The target is a DUF5659 domain-containing protein from Lachnospiraceae, possibly one domain of the full protein.

Target sequence: MVSSNITGKKYDPASVAYIANIKQSYLYLRNNANLLDILYTNTKSGSLVFVFEKNDQLKELYELWNRHELV

Starting nanobody, numbered sequentially along the chain: QVQLQESGGGLVQAGGSLRLSCAASGTSKSRHMDGWYRQAPGKQREWVAGILSDGITMYADFVKGRFTISRDNAKNTVFLQMNSLKPEDTAVYYCNREPVNPVDWDTPWGKGTQVTVSS

This is the structural model for those sequences.
Amino acid sequence: MVSSNITGKKYDPASVAYIANIKQSYLYLRNNANLLDILYTNTKSGSLVFVFEKNDQLKELYELWNRHELV
Amino acid sequence: QVQLQESGGGLVQAGGSLRLSCAASGTSKSRHMDGWYRQAPGKQREWVAGILSDGITMYADFVKGRFTISRDNAKNTVFLQMNSLKPEDTAVYYCNREPVNPVDWDTPWGKGTQVTVSS
């Protein structure tokens, strides 16, 4: 288990998806995906990685995203 | 397809140390989270530690202070240094690479490496 300083949630990183694509992250959030954490890398320009719970709901969103159908 | 190969397991006495290796074959340019996982008989696989390709490390609460994850980019290898080992650390240890922005929903697991800690 890991505790997020961003969301205050505890989660198991064995069951997550890591998303850095900002449009994909926005659409996941708009469609009520469970955001567990946001990681900030210390590399050039700092990038965000959104950590979502990997569940049946997210799998459906993932499939819509891959077909270019997620709105 | 990147293939990961675990090695470095073995039998060690309680209080001892082991260093596990996870060698990646092939080249990957995508960002990813490399993780170590473990599974004892009759238990669910549990996450142990992770290292993002950018260098950020994370550890499960039960590991705190005893294990260190690291990466050698020249060798394309991730390590887990395990110190102060306890019998409850006995498990098969797996490494797995979870890409950032995954194209595939699942990644397959390797065979793992057995760690046995005797009292």

All structures and outcomes here come from computer prediction, and none has been tested in the laboratory.

What happens when Val100 in the nanobody's CDR3 is changed to Ile?

Result: Computed binding stays about level. Valine rests against the target's Tyr18 and Ala20, and the slightly longer isoleucine also reaches Val49. The extra hydrophobic contact brings no clear benefit, so the starting design remains the template, the best design so far and the basis for the next mutant.

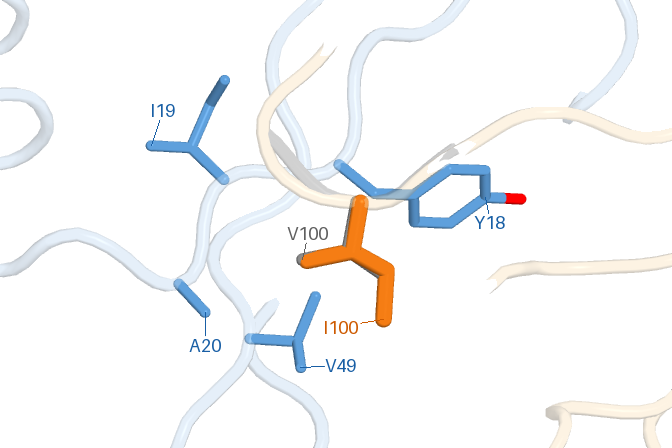
Val100 to Ile near the target's Tyr18, Ala20 and Val49, with the old side chain gray, the new one orange and target residues blue. The close-ups each come from a single predicted structure, whose polar contacts are dashed; the text follows the consensus of the predictions, so the two can differ.

What if Ser30 to Gly in CDR1 and Met58 to Arg in CDR2 accompany Val100 to Ile?

Result: This mutant is more likely to bind, by the model, and becomes the template. Arg58 keeps methionine's packing against the target's Val2 and Leu39, while its charged tip adds a hydrogen bond to Tyr11 and a salt bridge to Asp37. Elsewhere, the binder's Glu98 loses its salt bridge to the target's Lys54. Position 30 has no lasting contact as either residue, and Ile100 alone changed little, so Arg58 is the likeliest contributor, though it is not tested separately.

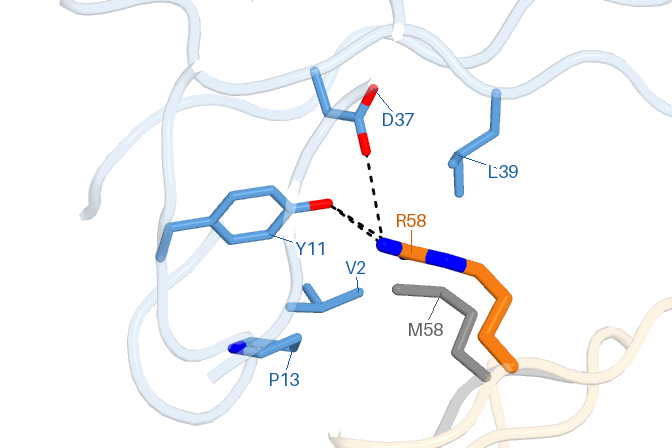
Met58 to Arg, with the target's Val2, Tyr11, Asp37 and Leu39.

How does Asn101 to Asp in CDR3 fare?

Result: The substitution is predicted to be advantageous and is carried forward. Both residues pair backbone to backbone with the target's Tyr18 and hydrogen-bond to the backbone of Ala20 and Asn21. Aspartate also extends the packing from Ala20 to Ile19 and Asn21. Its carboxylate, similar in shape to the amide but negatively charged, is probably a better acceptor for this loop's backbone NH groups.

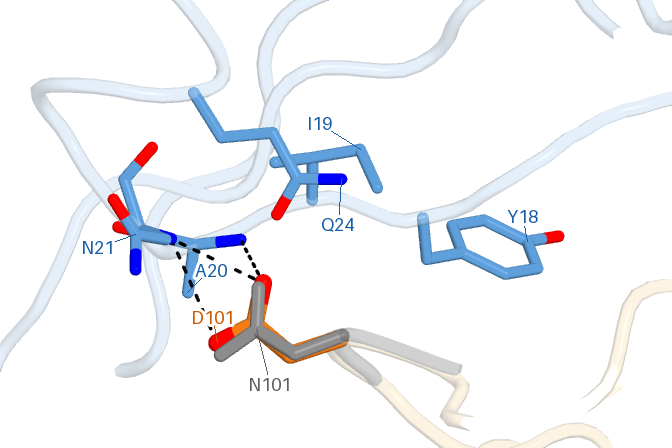
Asn101 to Asp beside the target's Tyr18, Ile19, Ala20 and Asn21.

What does Val103 to Ala do in CDR3?

Result: The model finds it tolerated, with no real gain, and the template keeps valine. Either residue hydrogen-bonds to the target's Tyr62 through its own backbone, which may explain why trimming the side chain matters so little.

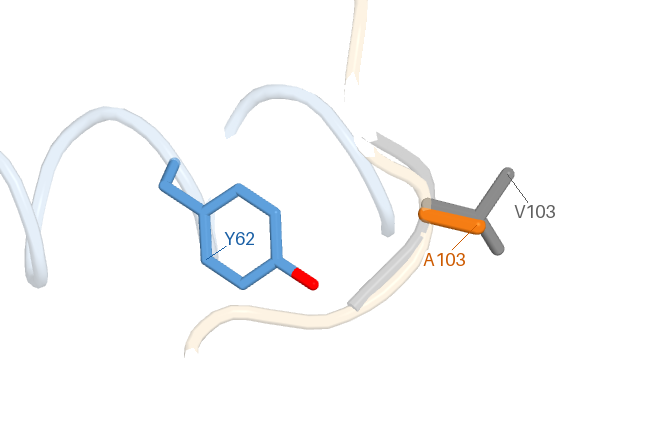
Val103 to Ala next to the target's Tyr62.

And Ile56 to His in CDR2?

Result: Predicted binding is essentially unchanged, so Ile56 stays. Isoleucine only grazes the target's Tyr40 and Asn42, and histidine only grazes Tyr40. At this edge of the interface, a polar ring seems to serve as well as a hydrophobic branch.

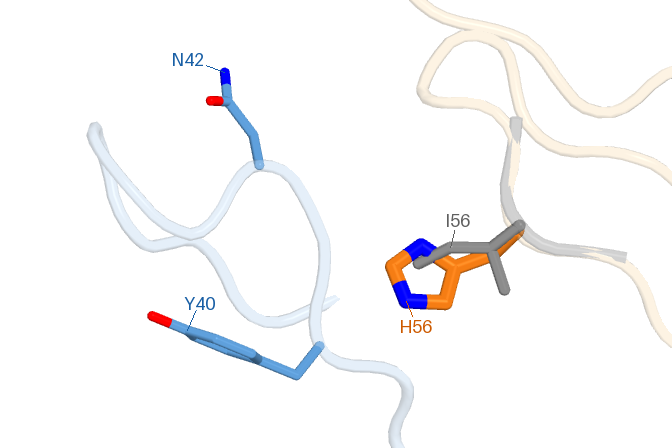
Ile56 to His, with the target's Tyr40 and Asn42.

How do Glu98 to Ser, Asp101 to Val and Asp104 to Val act together in CDR3?

Result: Computed binding goes down sharply, and the template stands. Val101 retains the backbone pairing with the target's Tyr18 and the packing on Ala20, but its hydrocarbon side chain cannot hydrogen-bond to the Ala20 and Asn21 backbone. Position 98 still lies against Tyr18, and position 104 still just brushes Tyr62. The binder's Trp105 also loses its bond to Tyr62. Removing Asp101 is a plausible cause, although the combined substitutions cannot be separated.

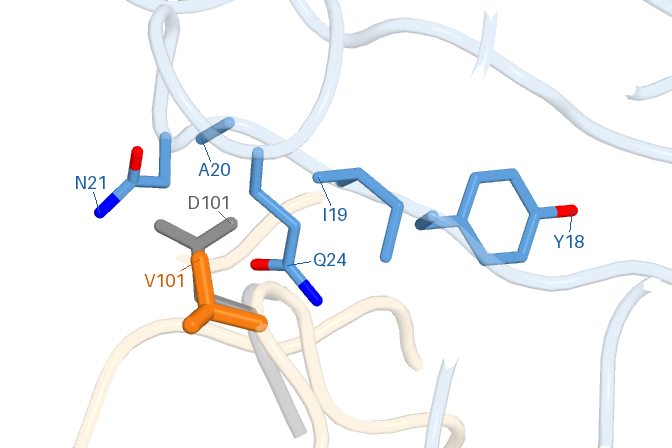
Asp101 to Val beside the target's Tyr18, Ala20 and Asn21.

What follows from Asp101 to His alone?

Result: By the model, the mutant is far less likely to bind, and Asp101 is retained. Histidine gives up all of aspartate's contacts with the target's Tyr18 through Asn21 and merely skims Tyr62. The binder's Trp105 loses its backbone bonds to Lys54 and Tyr62, and a restored salt bridge from the binder's Glu98 to Lys54 does not compensate. The ring is probably too bulky for aspartate's place and displaces CDR3.

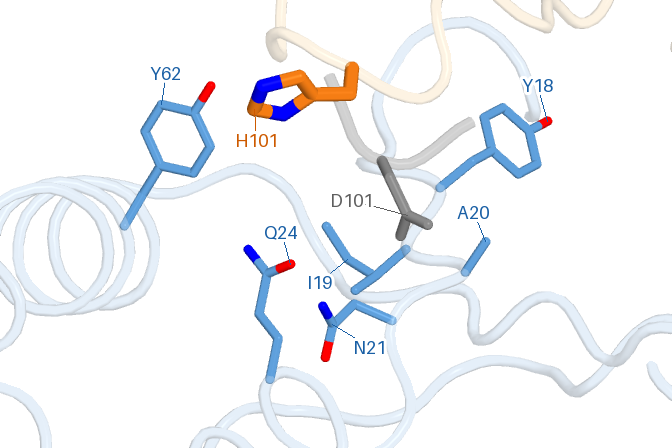
Asp101 to His, with the target's Tyr18 through Asn21 and Tyr62.

What comes of Arg58 to Pro in CDR2 with Ile100 to Leu and Asp101 to Trp in CDR3?

Result: The combination is predicted to be severely damaging and is dropped. The model cannot place this nanobody reliably, so there are no new contacts to read. Proline cannot supply arginine's hydrogen bond to the target's Tyr11, leucine reshapes the side chain lying on Tyr18 and Ala20, and tryptophan is much larger than aspartate. Any of these could contribute.

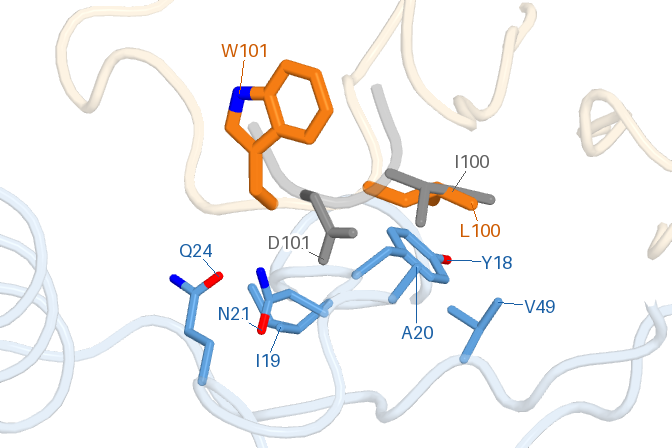
Asp101 to Trp and Ile100 to Leu, with the target's Tyr18 through Asn21 and Val49.

What is the effect of Glu98 to Asn in CDR3?

Result: Computed binding goes up substantially, making this the new template. Glutamate only packed against the target's Tyr18, whereas asparagine keeps that contact and hydrogen-bonds to the backbone of Pro13 and Val16. Its short amide can donate hydrogen bonds to backbone carbonyls, which a carboxylate cannot, and this probably seats the binder better.

The binder's framework adjusts too: Tyr37 bonds to the backbone of the target's Ala14, Trp109 settles against Ala14, and Trp47 meets Met1. Some contacts go, including those of the binder's Asp61 with Met1 and Arg58 with Leu39.

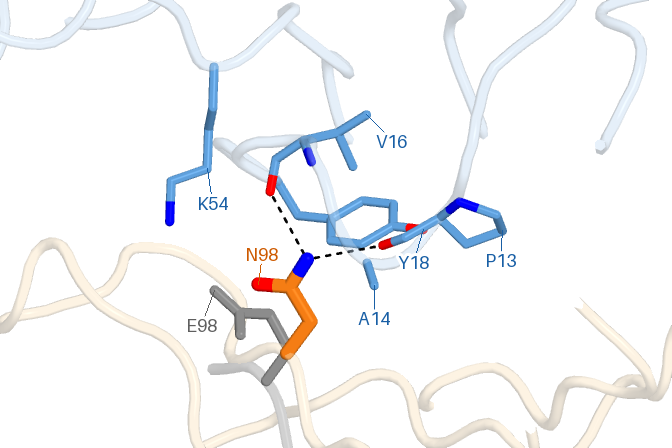
Glu98 to Asn among the target's Pro13, Ala14, Val16 and Tyr18.

What if Ile100 is returned to Val in this setting?

Result: The reversal is predicted to be neutral, and isoleucine stays. Both side chains lie against the target's Tyr18 and Ala20, so either branched hydrophobic residue appears sufficient.

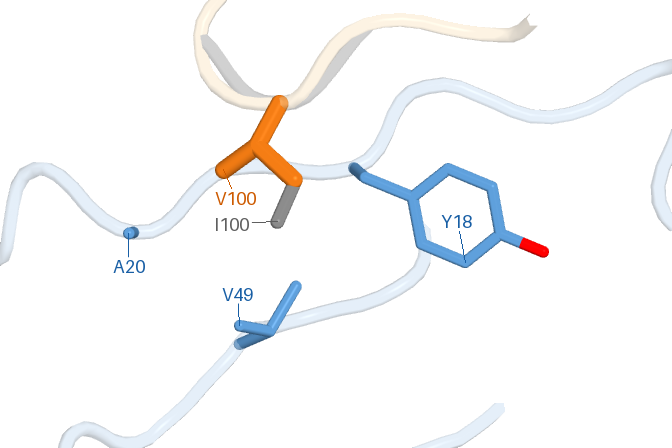
Ile100 to Val near the target's Tyr18, Ala20 and Val49.

How does Ile56 to Val in CDR2 compare?

Result: The mutant is about as likely to bind as the template, by the model, and is not adopted. Neither residue makes lasting contact with the target, consistent with the earlier indifference to histidine here.

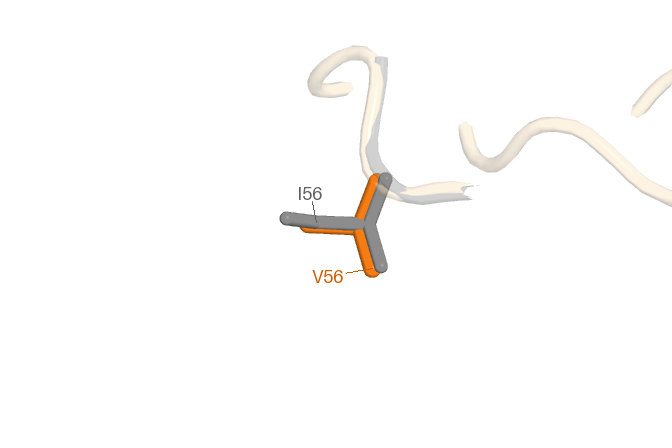
Ile56 to Val, with no target residue close enough to be drawn.

What happens with Asp54 to Glu in CDR2?

Result: Computed binding goes down, so Asp54 stays. Aspartate sits against the target's Thr41 and hydrogen-bonds to the backbone of Asn42. Glutamate loses both interactions and lies against Thr43 instead. Since the charge is the same, the extra methylene probably carries the carboxylate past its partner.

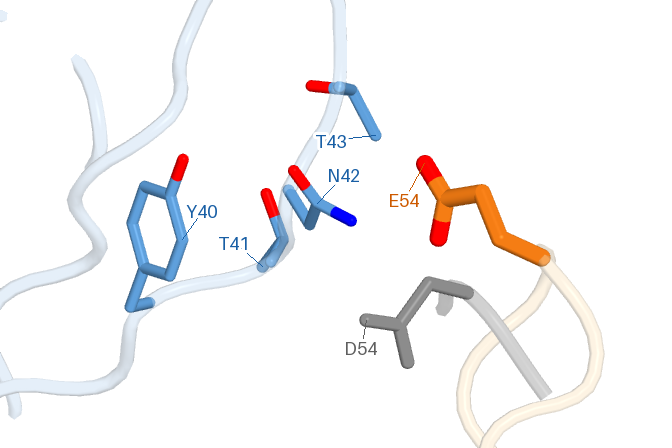
Asp54 to Glu beside the target's Thr41, Asn42 and Thr43.

What about Asp54 to Ser in CDR2, together with Asp101 to Gln and Trp105 to His in CDR3?

Result: The model rates this mutant much less likely to bind, and it is set aside. No trustworthy bound arrangement emerges. In the template, the aspartates bond to the target's backbone at Asn42 and at Ala20 and Asn21, while Trp105 lies against Lys54, Leu58, Lys59 and Tyr62. Serine is shorter, glutamine longer and histidine smaller than the residues they replace, so several anchors may be disturbed at once.

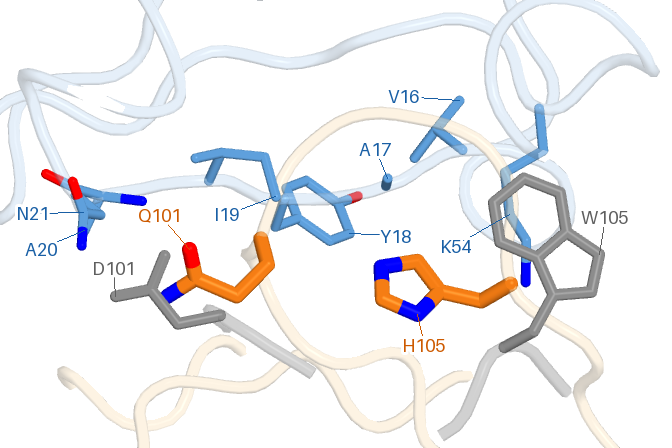
Asp101 to Gln and Trp105 to His, with the mutant laid onto the template's pose near the target's Val16 through Asn21 and Lys54.

Where does Asp106 to Leu in CDR3 lead?

Result: It is predicted to be tolerated without improving anything, and the template is kept. Both residues only brush the target's Lys54, so aspartate's charge seems to contribute little. The neighboring Trp105 loses its backbone bond to the target's Tyr62 at no evident cost.

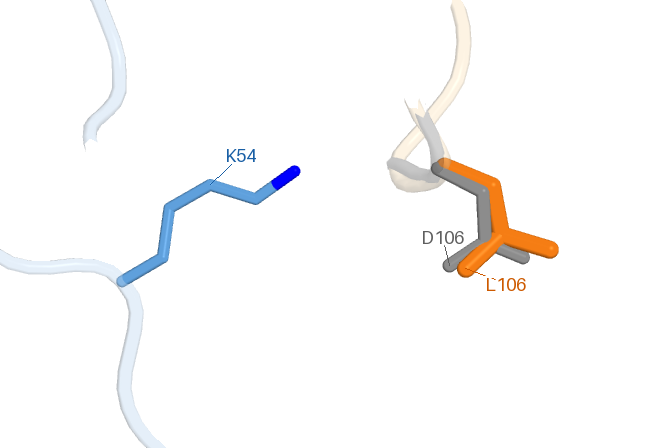
Asp106 to Leu near the target's Lys54.

How does Ser53 to Asn in CDR2 combine with Pro99 to Val and Asp101 to Asn in CDR3?

Result: The set is predicted to be damaging and is not kept. Asn53 turns a glancing contact with the target's Thr41 into packing and a hydrogen bond, while position 99 remains at the fringe of Tyr18. Asn101 preserves aspartate's hydrogen bonds but loses its charge and its packing on Asn21. The decline fits the earlier preference for Asp101, though losing proline's rigidity could also matter.

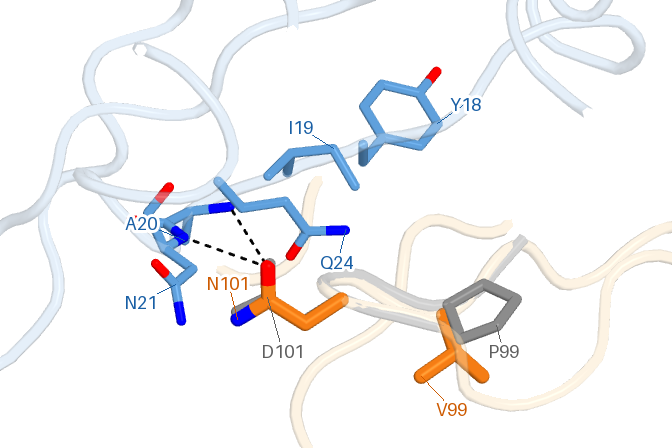
Asp101 to Asn and Pro99 to Val, with the target's Tyr18 through Asn21.

What do Arg31 to Gln in CDR1 and Ser53 to Gln and Arg58 to Phe in CDR2 produce?

Result: Binding is less likely, by the model, so the template holds. Gln31 trades arginine's hydrogen bond to the target's Ser47 for packing on Thr43, and Gln53 loses serine's faint contact with Thr41. Phe58 keeps neither the bond to Tyr11 nor the packing on Val2. The long, polar reach of the arginines may be what is missed, but their separate roles are unresolved.

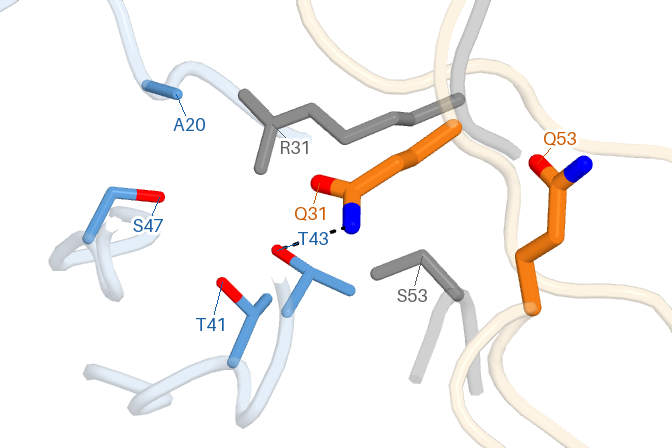
Arg31 to Gln and Ser53 to Gln, with the target's Thr41, Thr43 and Ser47.

What if Arg31 to His and Met33 to Phe in CDR1 join Trp105 to Tyr in CDR3?

Result: Computed binding falls steeply, and none of the substitutions is adopted. His31 lies against the target's Thr43 instead of bonding to Ser47, and the binder's Arg58 loses its bond to Tyr11. Yet Phe33 adds Pro13 to methionine's contact with Tyr18, and Tyr105 keeps tryptophan's contacts while gaining bonds to the backbone of Asn55 and Lys59. The contacts do not readily explain so large a drop.

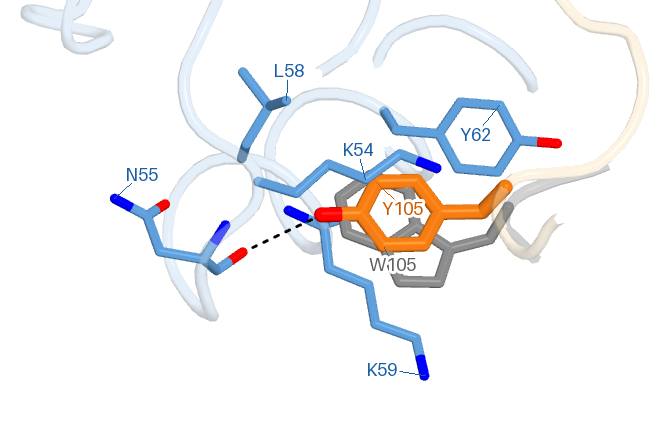
Trp105 to Tyr among the target's Lys54, Asn55, Leu58, Lys59 and Tyr62.

How does Asp54 to Ser in CDR2 fare with Asn96 to Glu and Asp104 to Leu in CDR3?

Result: The prediction is that they are highly damaging together, and the template is unchanged. Ser54 loses the bond to the target's Asn42 backbone and only skims Thr41 and Thr43. Glu96 loses asparagine's slight contact with Ala14, while position 104 still grazes Tyr62. The binder's Tyr37 and Asn98 also lose their bonds to the Ala14 and Pro13 backbone. Glu96 may unsettle that patch, but its effect is not isolated.

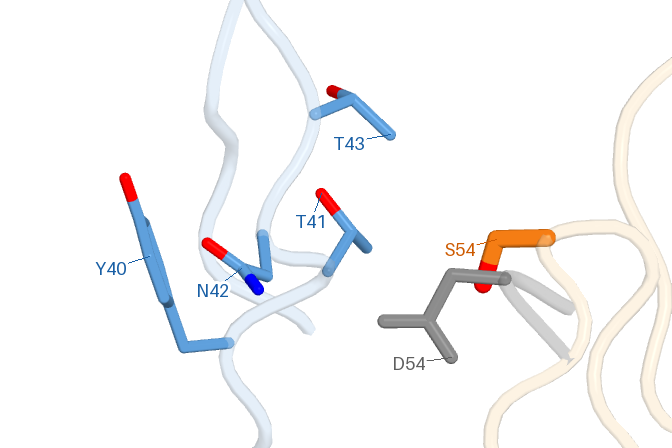
Asp54 to Ser beside the target's Thr41, Asn42 and Thr43.

Which design is best overall?

It is the template carrying Ser30 to Gly, Met58 to Arg, Glu98 to Asn, Val100 to Ile and Asp101 in place of Asn. It is far more likely to bind than the starting nanobody, by the model, and its interface is predicted with confidence.

Final sequence: QVQLQESGGGLVQAGGSLRLSCAASGTSKGRHMDGWYRQAPGKQREWVAGILSDGITRYADFVKGRFTISRDNAKNTVFLQMNSLKPEDTAVYYCNRNPIDPVDWDTPWGKGTQVTVSS

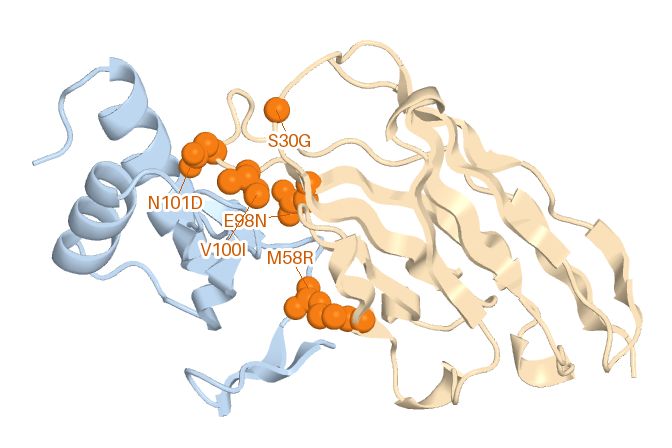
The final complex, with the target pale blue, the binder pale orange and the side chains that differ from the start as orange spheres.

What does this target want from a binder?

The predictions favor short polar side chains that reach the target's backbone: Asn98 at Pro13 and Val16, Asp101 at Ala20 and Asn21, and Asp54 at Asn42. These have the clearest support from single substitutions. Around them, the binder's Met33 and either Ile or Val at 100 cover the target's Tyr18, framework residues Tyr37, Trp47 and Trp109 meet the target's N-terminal region, and Trp105 lies against Lys54, Leu58, Lys59 and Tyr62. Arg31 and Arg58 reach the target's Ser47 and Tyr11. The arginines and Trp105 seem worth keeping, though they were changed only in combinations.

Binder positions 56, 103 and 106 tolerate the substitutions tried. The predictions argue against a bulky or hydrophobic residue at 101, against glutamate at 54 or 98, and against assuming that added contacts alone make a better design.